Scientist: The surface this binder covers is a mostly helical patch on a transposon-transfer assisting protein from Christensenella.

The target sequence is: MEYFTVEETNLICIYDIRTRAGLLRDLYAATEDVYDPELLEVFKAVIHKLEGLTDGEYLELAPGLVPADDLEVDA

The starting antibody Fv is: VH: EVQLVESGGGLIQPGGSLRLSCAASGLTVSDYAMSWVRQAPGKGLEWVSVLRSSGSTSYAGSVKGRFTISRDNSKNTLYLQMNSLRAEDTAVYYCARQTGISSMDVWGQGTTVTVSS VL: DIQMTQSPSSLSASVGDRVTITCRASQSIYSYLNWYQQKPGKAPKLLIYAADLLQSGVPSRFSGSGSGTDFTLTISSLQPEDFATYYCQQGGQQDGLTFGPGTKVDIK

Structure prediction before any mutation:
């Protein structure tokens, strides 16, 4: 899973990842409300990486898009 | 369809007061930051004020103390109360919806304020 | 307050030309830079937000670049409807937004 960083993957997995076009649409809409400059750069990086892929290349990557397990925090 | 419609502009003498209105449809004014931006004849754009969804406000230095931004949620309307008007306040006044990154993605068509003796 | 400058103040160009407009901020605004188009007698229209993201419905011949203090708007092949004034606007200071002075693009 080298194409996206951990931060980028965690961001992507908040959204519907079934299609490249759907994900791009959701990310474009969400960036209008990102006022953290570091987070904004993660959004922009993901958008630009997705724009550089074909739909087929994206579908090859999509099965590997699994978020870090933040919901079950082991102390 | 999202739409913003300004009204309340007119001709006024220096020292006078006007209240501008911005009626919104297709969006709920209280859900967004809402701004006033003005443009003097033949000049560029000047940000005037913002009212955020939280209720907090900010003003350009040139209008602070004289202008008050507010809203009436029951009428879905943004206001700009302008007091102690000066000739340099002469402009077209636009209202706009402001995103969290401070872009202005919806604009009204403007209302004209002329301050002349 | 963050001062914005634009260069050039005006230019003349022909349909089909590549047009480049620059914008500078007096201090870093990260990527919080927006571009607007305004035609005479009309309200401004948002073109680009966050320095390089294209607003929905805006033709792909428009693009933005830059971060920090230096930003560029590019029109890859100027069309008749693109003759207008273009403004940059910083959002890095939430309580004091500022616009650049504008760049007028005229028919040569």
């Amino acid at each position: 899973m080298e194409y996206f960083t951990v931060e980028e993957t965690n961001l992507i997995c908040i959204y519907d990842i079934r299609t490249r076009a759907g994900l791009l649409r959701d990310l474009y809409a969400a960036t209008e409300d990102v006022y953290d400059p570091e987070l904004l750069e993660v959004f922009k990086a993901v958008i630009h990486k997705l724009e550089g892929l074909t739909d087929g290349e994206y579908l090859e990557l999509a099965p590997g898009l699994v978020p870090a397990d933040d919901l079950e925090v082991d102390a | 369809e999202v739409q913003l419609v300004e009204s309340g502009g007119g001709l006024i003498q220096p020292g006078g007061s006007l209240r501008l209105s911005c009626a919104a449809s297709g969006l709920t004014v209280s859900d967004y930051a809402m701004s006033w931006v003005r443009q003097a004849p033949g000049k560029g754009l000047e940000w005037v004020s913002v009212l955020r969804s939280s209720g907090s406000t900010s003003y350009a230095g040139s209008v602070k103390g004289r202008f008050t931004i507010s809203r009436d949620n029951s009428k879905n309307t943004l206001y700009l109360q302008m007091n102690s008007l000066r000739a340099e306040d002469t402009a077209v006044y636009y209202c706009a919806r402001q995103t969290g990154i401070s872009s202005m993605d919806v604009w009204g068509q403007g209302t004209t304020v002329t301050v002349s003796s | 307050d963050i001062q914005m400058t634009q260069s050039p103040s005006s230019l003349s160009a022909s349909v089909g030309d590549r047009v480049t407009i620059t914008c500078r901020a007096s201090q870093s605004i990260y990527s919080y830079l927006n571009w607007y188009q305004q035609k005479p007698g009309k309200a401004p229209k948002l073109l680009i937000y966050a320095a390089d993201l294209l607003q929905s419905g805006v033709p792909s011949r428009f693009s933005g670049s830059g971060s920090g203090t230096d930003f560029t708007l590019t029109i890859s092949s100027l069309q008749p409807e693109d003759f207008a004034t273009y403004y940059c606007q910083q959002g890095g200071q939430q309580d004091g937004l500022t616009f650049g002075p504008g760049t007028k693009v005229d028919i040569k």

What does the patch offer?

Colleague: Helices supply Y28, T31, E32, D33, P37, L40, E41, K44, I47 and H48, and a loop adds V34, Y35 and D36. Binder residues carry HC or LC for heavy or light chain, numbered sequentially along each; unprefixed residues are the target's. Every structure and binding effect here is computed, not measured in a laboratory.

Scientist: Does LC Q94E disrupt association with the target?

Colleague: No, predicted association is essentially unaffected. LC Q94, in CDR-L3, rests against Y35, while glutamate only grazes it. Backbone hydrogen bonds to E32 and D36 also disappear elsewhere, as does LC Y49's packing on E32, at no evident cost. The starting design remains the parent sequence.

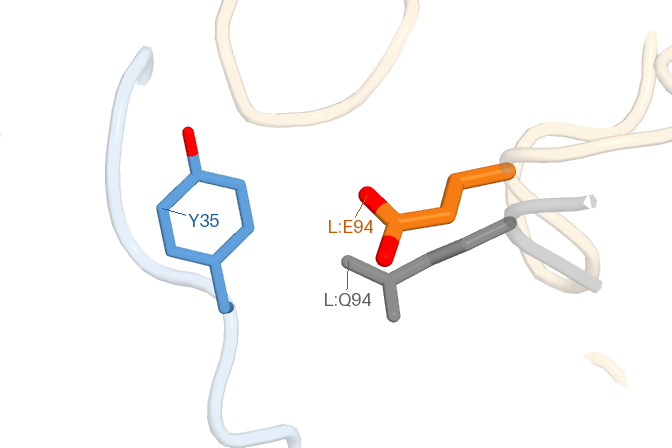
LC Q94E beside Y35, with the old side chain gray, the new one orange and target residues blue. These views use one predicted model apiece and draw its polar contacts as dashes; only those that persist from model to model count as bonds in the text.

Scientist: Is a candidate with HC T99R, LC Y32W and LC Y49F an improvement over the parent sequence?

Colleague: No, it's a predicted step backward, and we drop it. In the parent, HC T99 hydrogen-bonds to the E32 backbone, LC Y32 to the backbone of V34 through D36, and LC Y49 to that of Y28. The candidate has no reliable pose. Bulkier arginine or tryptophan might crowd the interface, but no mutation can be singled out.

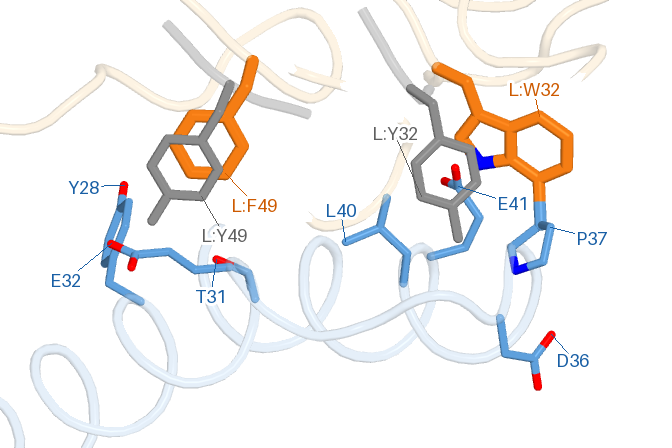
LC Y32W and LC Y49F with Y28, T31, E32, P37 and L40.

Scientist: Is this binder improved by HC D105N?

Colleague: It appears so in the prediction. HC D105, in CDR-H3, puts a negative charge close to the negative E32. Asparagine is similar in size but neutral, and only brushes E32, so the gain probably comes from relieving repulsion. This becomes the parent sequence.

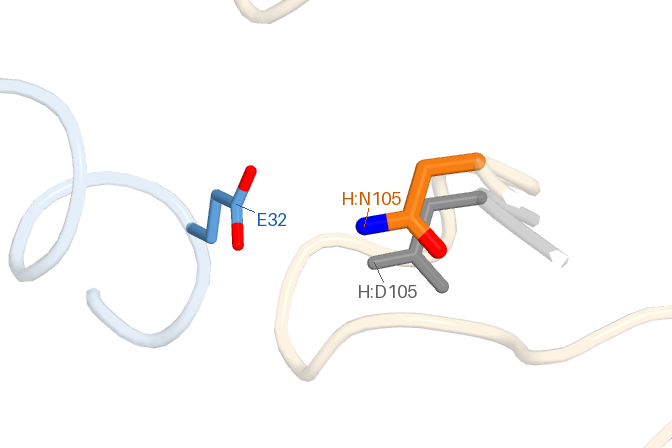
HC D105N beside E32.

Scientist: True or false: LC Y32F, LC Y49F and LC Q94R together would favor binding.

Colleague: True, as modelled, and all three carry forward. Losing the tyrosine hydroxyls removes their hydrogen bonds to the target backbone, but the rings still pack: LC F32 on P37 and L40, and the framework residue LC F49 on Y28, T31 and E32. LC R94 lies against Y35, as glutamine does. Those hydrogen bonds seem dispensable here, though the credit belongs to the set.

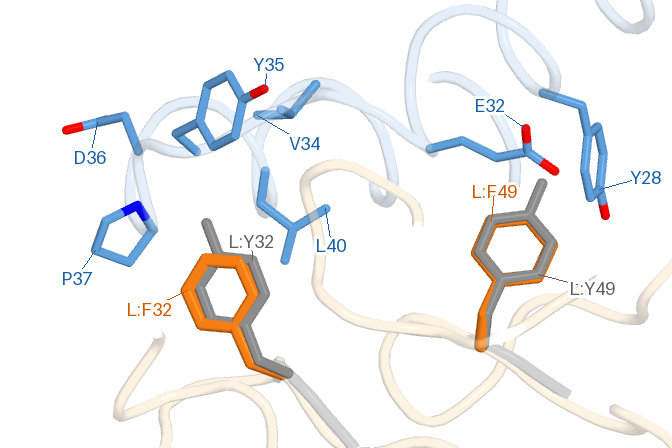
LC Y32F and LC Y49F with Y28, E32, Y35, P37 and L40.

Scientist: Do LC A50Y and LC A51Y weaken or strengthen the grip?

Colleague: They weaken the predicted grip greatly, so the parent sequence stays. In CDR-L2, LC A50 sits against L40 and hydrogen-bonds to K44 through its backbone, while LC A51 skims K44. With two tyrosines, no dependable pose emerges. The likely problem is too little room for the rings.

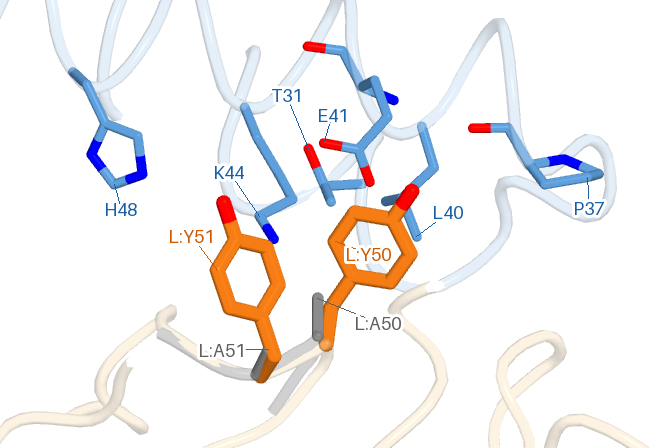
LC A50Y and LC A51Y laid onto the earlier pose, near L40, E41, K44 and H48.

Scientist: What's your best estimate for HC G100E: does it strengthen, weaken or preserve binding?

Colleague: Strengthens, by this estimate, making it the new parent sequence. This CDR-H3 position keeps its backbone-to-backbone hydrogen bond with E32 and trades a backbone hydrogen bond to D33 for packing against it. LC F32 also gains contact with Y35. The added packing may outweigh the cost of putting an acid beside acids.

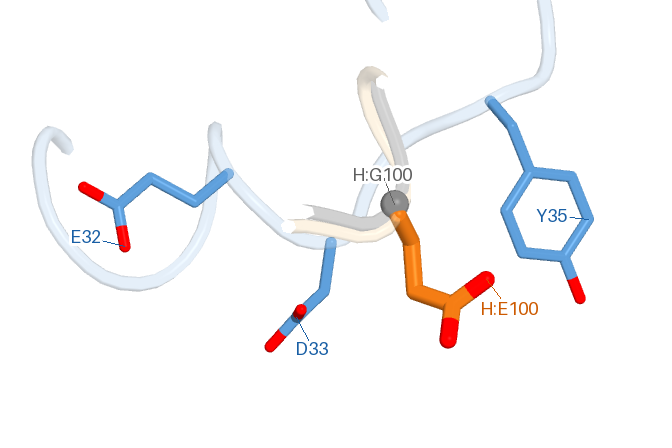
HC G100E with E32, D33 and Y35.

Scientist: Do LC Y30S, LC F49Y and LC Q55K disrupt association?

Colleague: Yes, predicted association is severely disrupted, and none is adopted. LC Y30 packs against P37, which serine scarcely reaches. The restored LC Y49 hydrogen-bonds to T31 and the Y28 backbone, while LC K55 loses glutamine's faint contact with E32. Losing the ring over P37 is a plausible cause, but it isn't isolated.

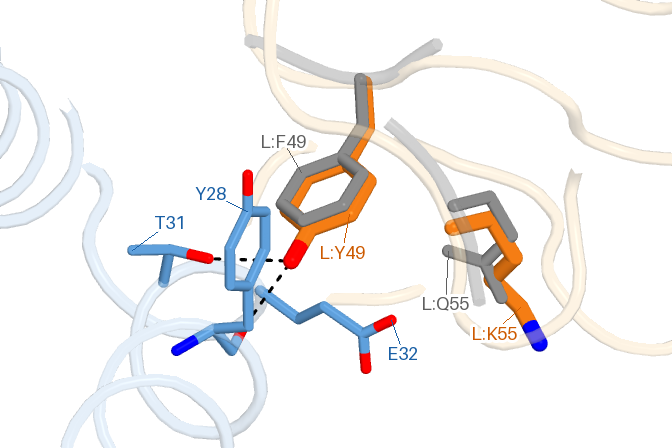
LC F49Y and LC Q55K with Y28, T31 and E32.

Scientist: Is the candidate with HC N105T, LC S31N and LC D52E an improvement?

Colleague: No, it's a large step backward in the prediction, and we leave it. In the parent, HC N105 now hydrogen-bonds to E32, LC S31 hydrogen-bonds to E41 and K44, and LC D52 makes a salt bridge with K44 and a hydrogen bond to H48. All these vanish as the binder shifts pose. LC N31 lands by Y28, A29, T31 and E32, and LC E52 just brushes T31 and E32. The short polar side chains may be what holds the original alignment.

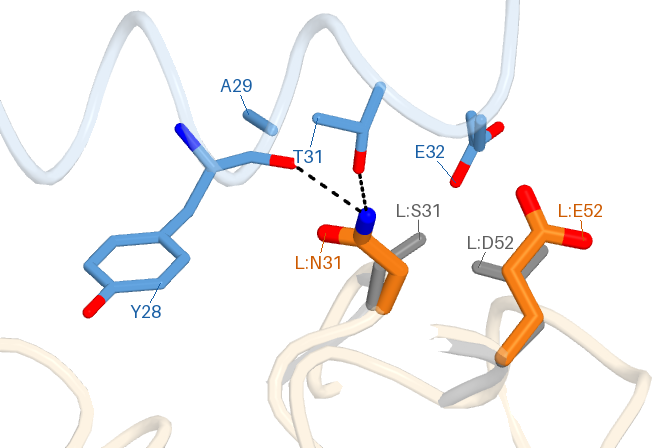
LC S31N and LC D52E near Y28, A29, T31 and E32, with the old binder laid onto the new pose.

Scientist: Is the binder improved by HC S58Y, LC Q55K and LC D95N?

Colleague: It appears not; predicted binding hardly changes, so the parent sequence stands. LC K55 forms a salt bridge with E32, while HC position 58 and LC position 95 make no lasting target contact before or after. A new salt bridge need not bring a net gain, perhaps because both charges give up water to form it.

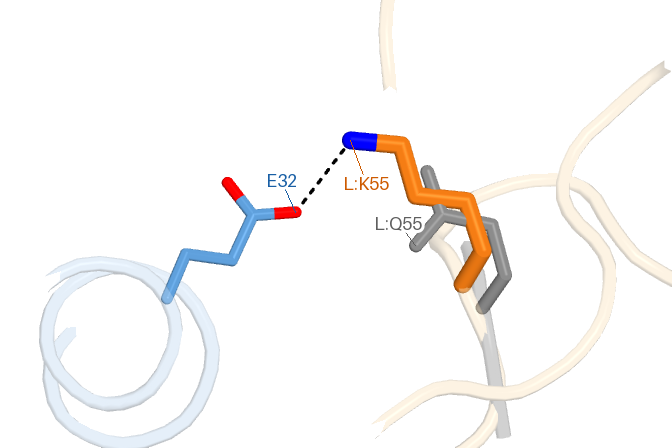
LC Q55K beside E32.

Scientist: True or false: HC A33G with LC Q55K would favor binding.

Colleague: True, by the prediction, and both enter the parent sequence. HC position 33, in CDR-H1, has no stable target contact with either residue, and here LC K55 has none either. The contacts don't explain this gain, and neither mutation can claim it alone.

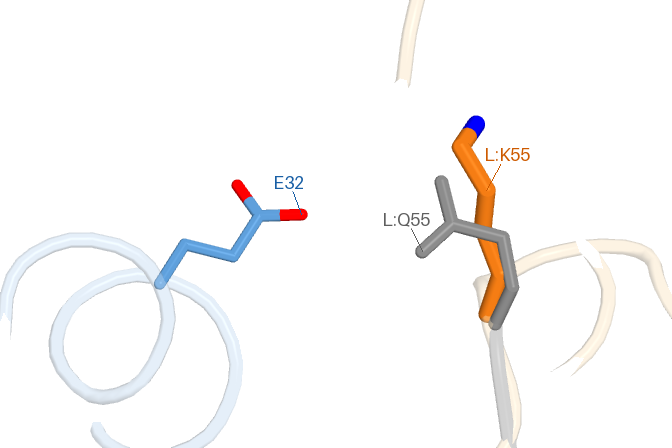
LC Q55K near E32.

Scientist: Does LC L53F weaken or strengthen the grip?

Colleague: It weakens the modelled grip sharply, so leucine stays. LC L53 nestles against Y28, T31 and I47. Phenylalanine touches those plus K44 and H48, but LC S31 loses its hydrogen bond to K44. The larger ring probably disturbs the polar network around that lysine, despite covering more surface.

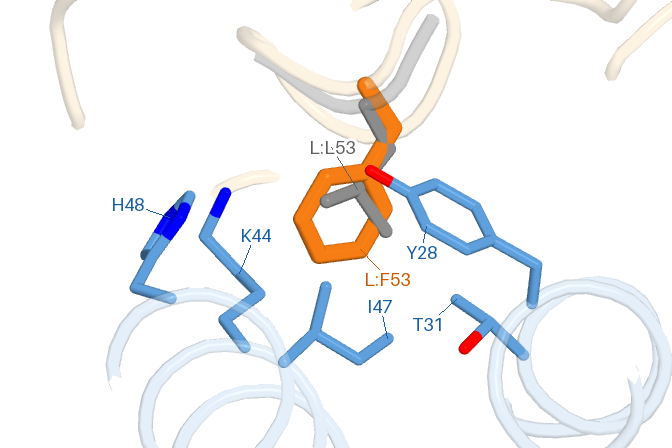
LC L53F with Y28, T31, K44, I47 and H48.

Scientist: What's your estimate of the effect of LC A50E on binding?

Colleague: It weakens binding greatly, by this estimate, and alanine stays. The contacts with L40 and K44 give way to an unresolved pose. Although K44 could in principle pair with glutamate, the site seems too tight and too close to nonpolar L40 for a long, charged side chain.

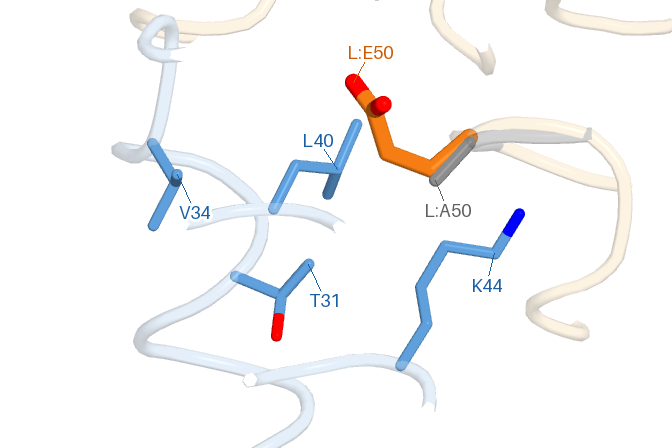
LC A50E laid onto the earlier pose, with T31, V34, L40 and K44.

Scientist: Do LC A50G, LC D52N and LC L53V disrupt association?

Colleague: Yes, drastically in the prediction, so the parent sequence is unchanged. No trustworthy pose remains. Together they remove the methyl group against L40, the charge pairing with K44 and some of the reach toward Y28, T31 and I47. Any of these could matter, and CDR-L2 seems to tolerate this trimming as poorly as added bulk.

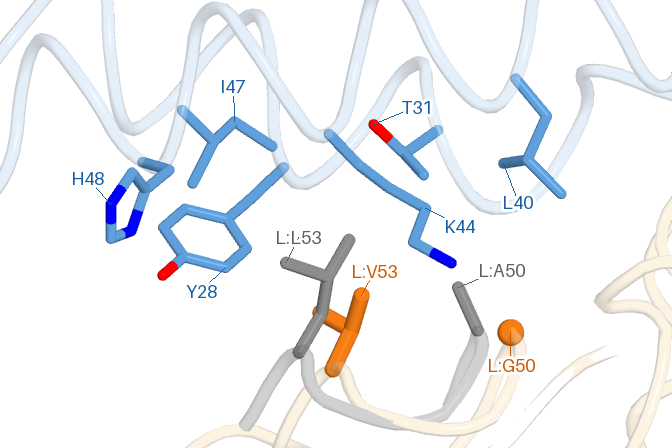
LC L53V and LC A50G with Y28, T31, L40, K44 and I47.

Scientist: Is HC I101Y an improvement over the parent sequence?

Colleague: No, it's a major predicted setback, and isoleucine stays. HC I101 packs on E32 and L40 and shares a backbone-to-backbone hydrogen bond with E32. Tyrosine contacts T31 and E32 but loses that bond and L40, while LC F49 and LC L53 both lose T31. The ring seems to displace its neighbors.

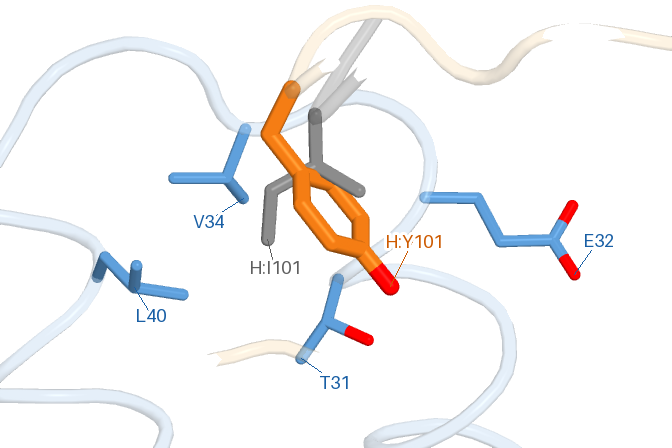
HC I101Y with T31, E32, V34 and L40.

Scientist: Is the binder improved by LC F32L?

Colleague: It appears not; predicted binding worsens, so phenylalanine stays. LC F32 spans Y35, P37 and L40, whereas leucine reaches only L40. HC E100 gains a backbone hydrogen bond to D33, but that apparently cannot replace the ring's broad packing.

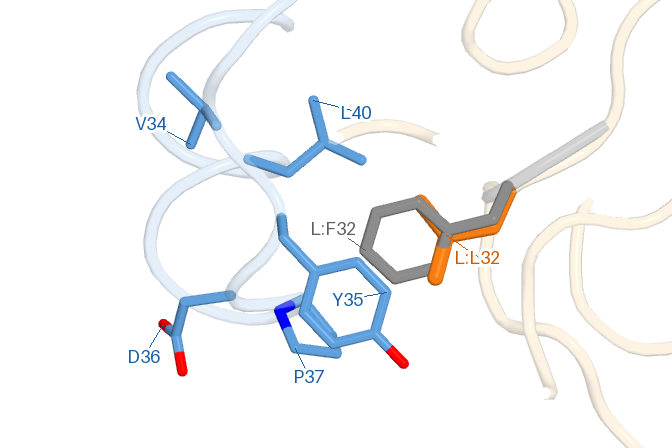
LC F32L with Y35, P37 and L40.

Scientist: Which design comes out best overall?

Colleague: The one carrying HC A33G, HC G100E and HC D105N with LC Y32F, LC Y49F, LC Q55K and LC Q94R. It is predicted to bind far better than the start, with a confidently modelled interface.

Its sequence is: VH: EVQLVESGGGLIQPGGSLRLSCAASGLTVSDYGMSWVRQAPGKGLEWVSVLRSSGSTSYAGSVKGRFTISRDNSKNTLYLQMNSLRAEDTAVYYCARQTEISSMNVWGQGTTVTVSS VL: DIQMTQSPSSLSASVGDRVTITCRASQSIYSFLNWYQQKPGKAPKLLIFAADLLKSGVPSRFSGSGSGTDFTLTISSLQPEDFATYYCQQGGQRDGLTFGPGTKVDIK

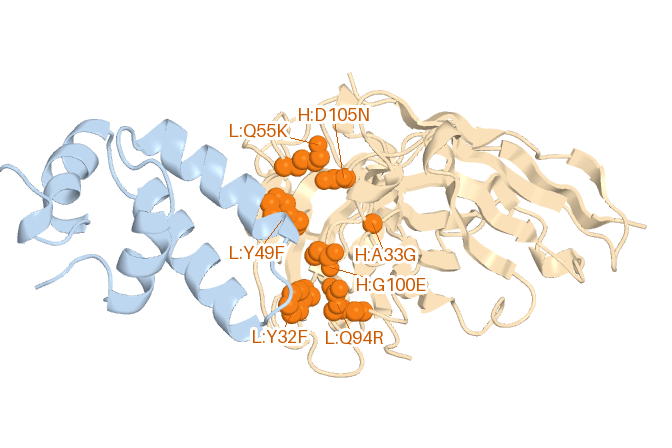
The whole final complex, with the target pale blue, the binder pale orange and side chains that differ from the start as orange spheres.

Scientist: So what does this target want from a binder?

Colleague: Around E32, the predictions favor backbone hydrogen bonds from HC E100 and HC I101, a salt bridge from HC R97, and neutral asparagine at HC position 105. Across Y35, P37 and L40 they favor phenylalanine at LC position 32, flanked by LC Y30 on P37 and LC R94 on Y35. Toward Y28 and T31, the best design uses LC F49 and the medium-sized, aliphatic LC L53.

Around K44, they favor keeping small LC A50 and the short polar LC S31 and LC D52. They disfavor aspartate at HC position 105, bulk or charge at LC position 50, leucine at LC position 32, and aromatic rings at LC position 53 or HC position 101.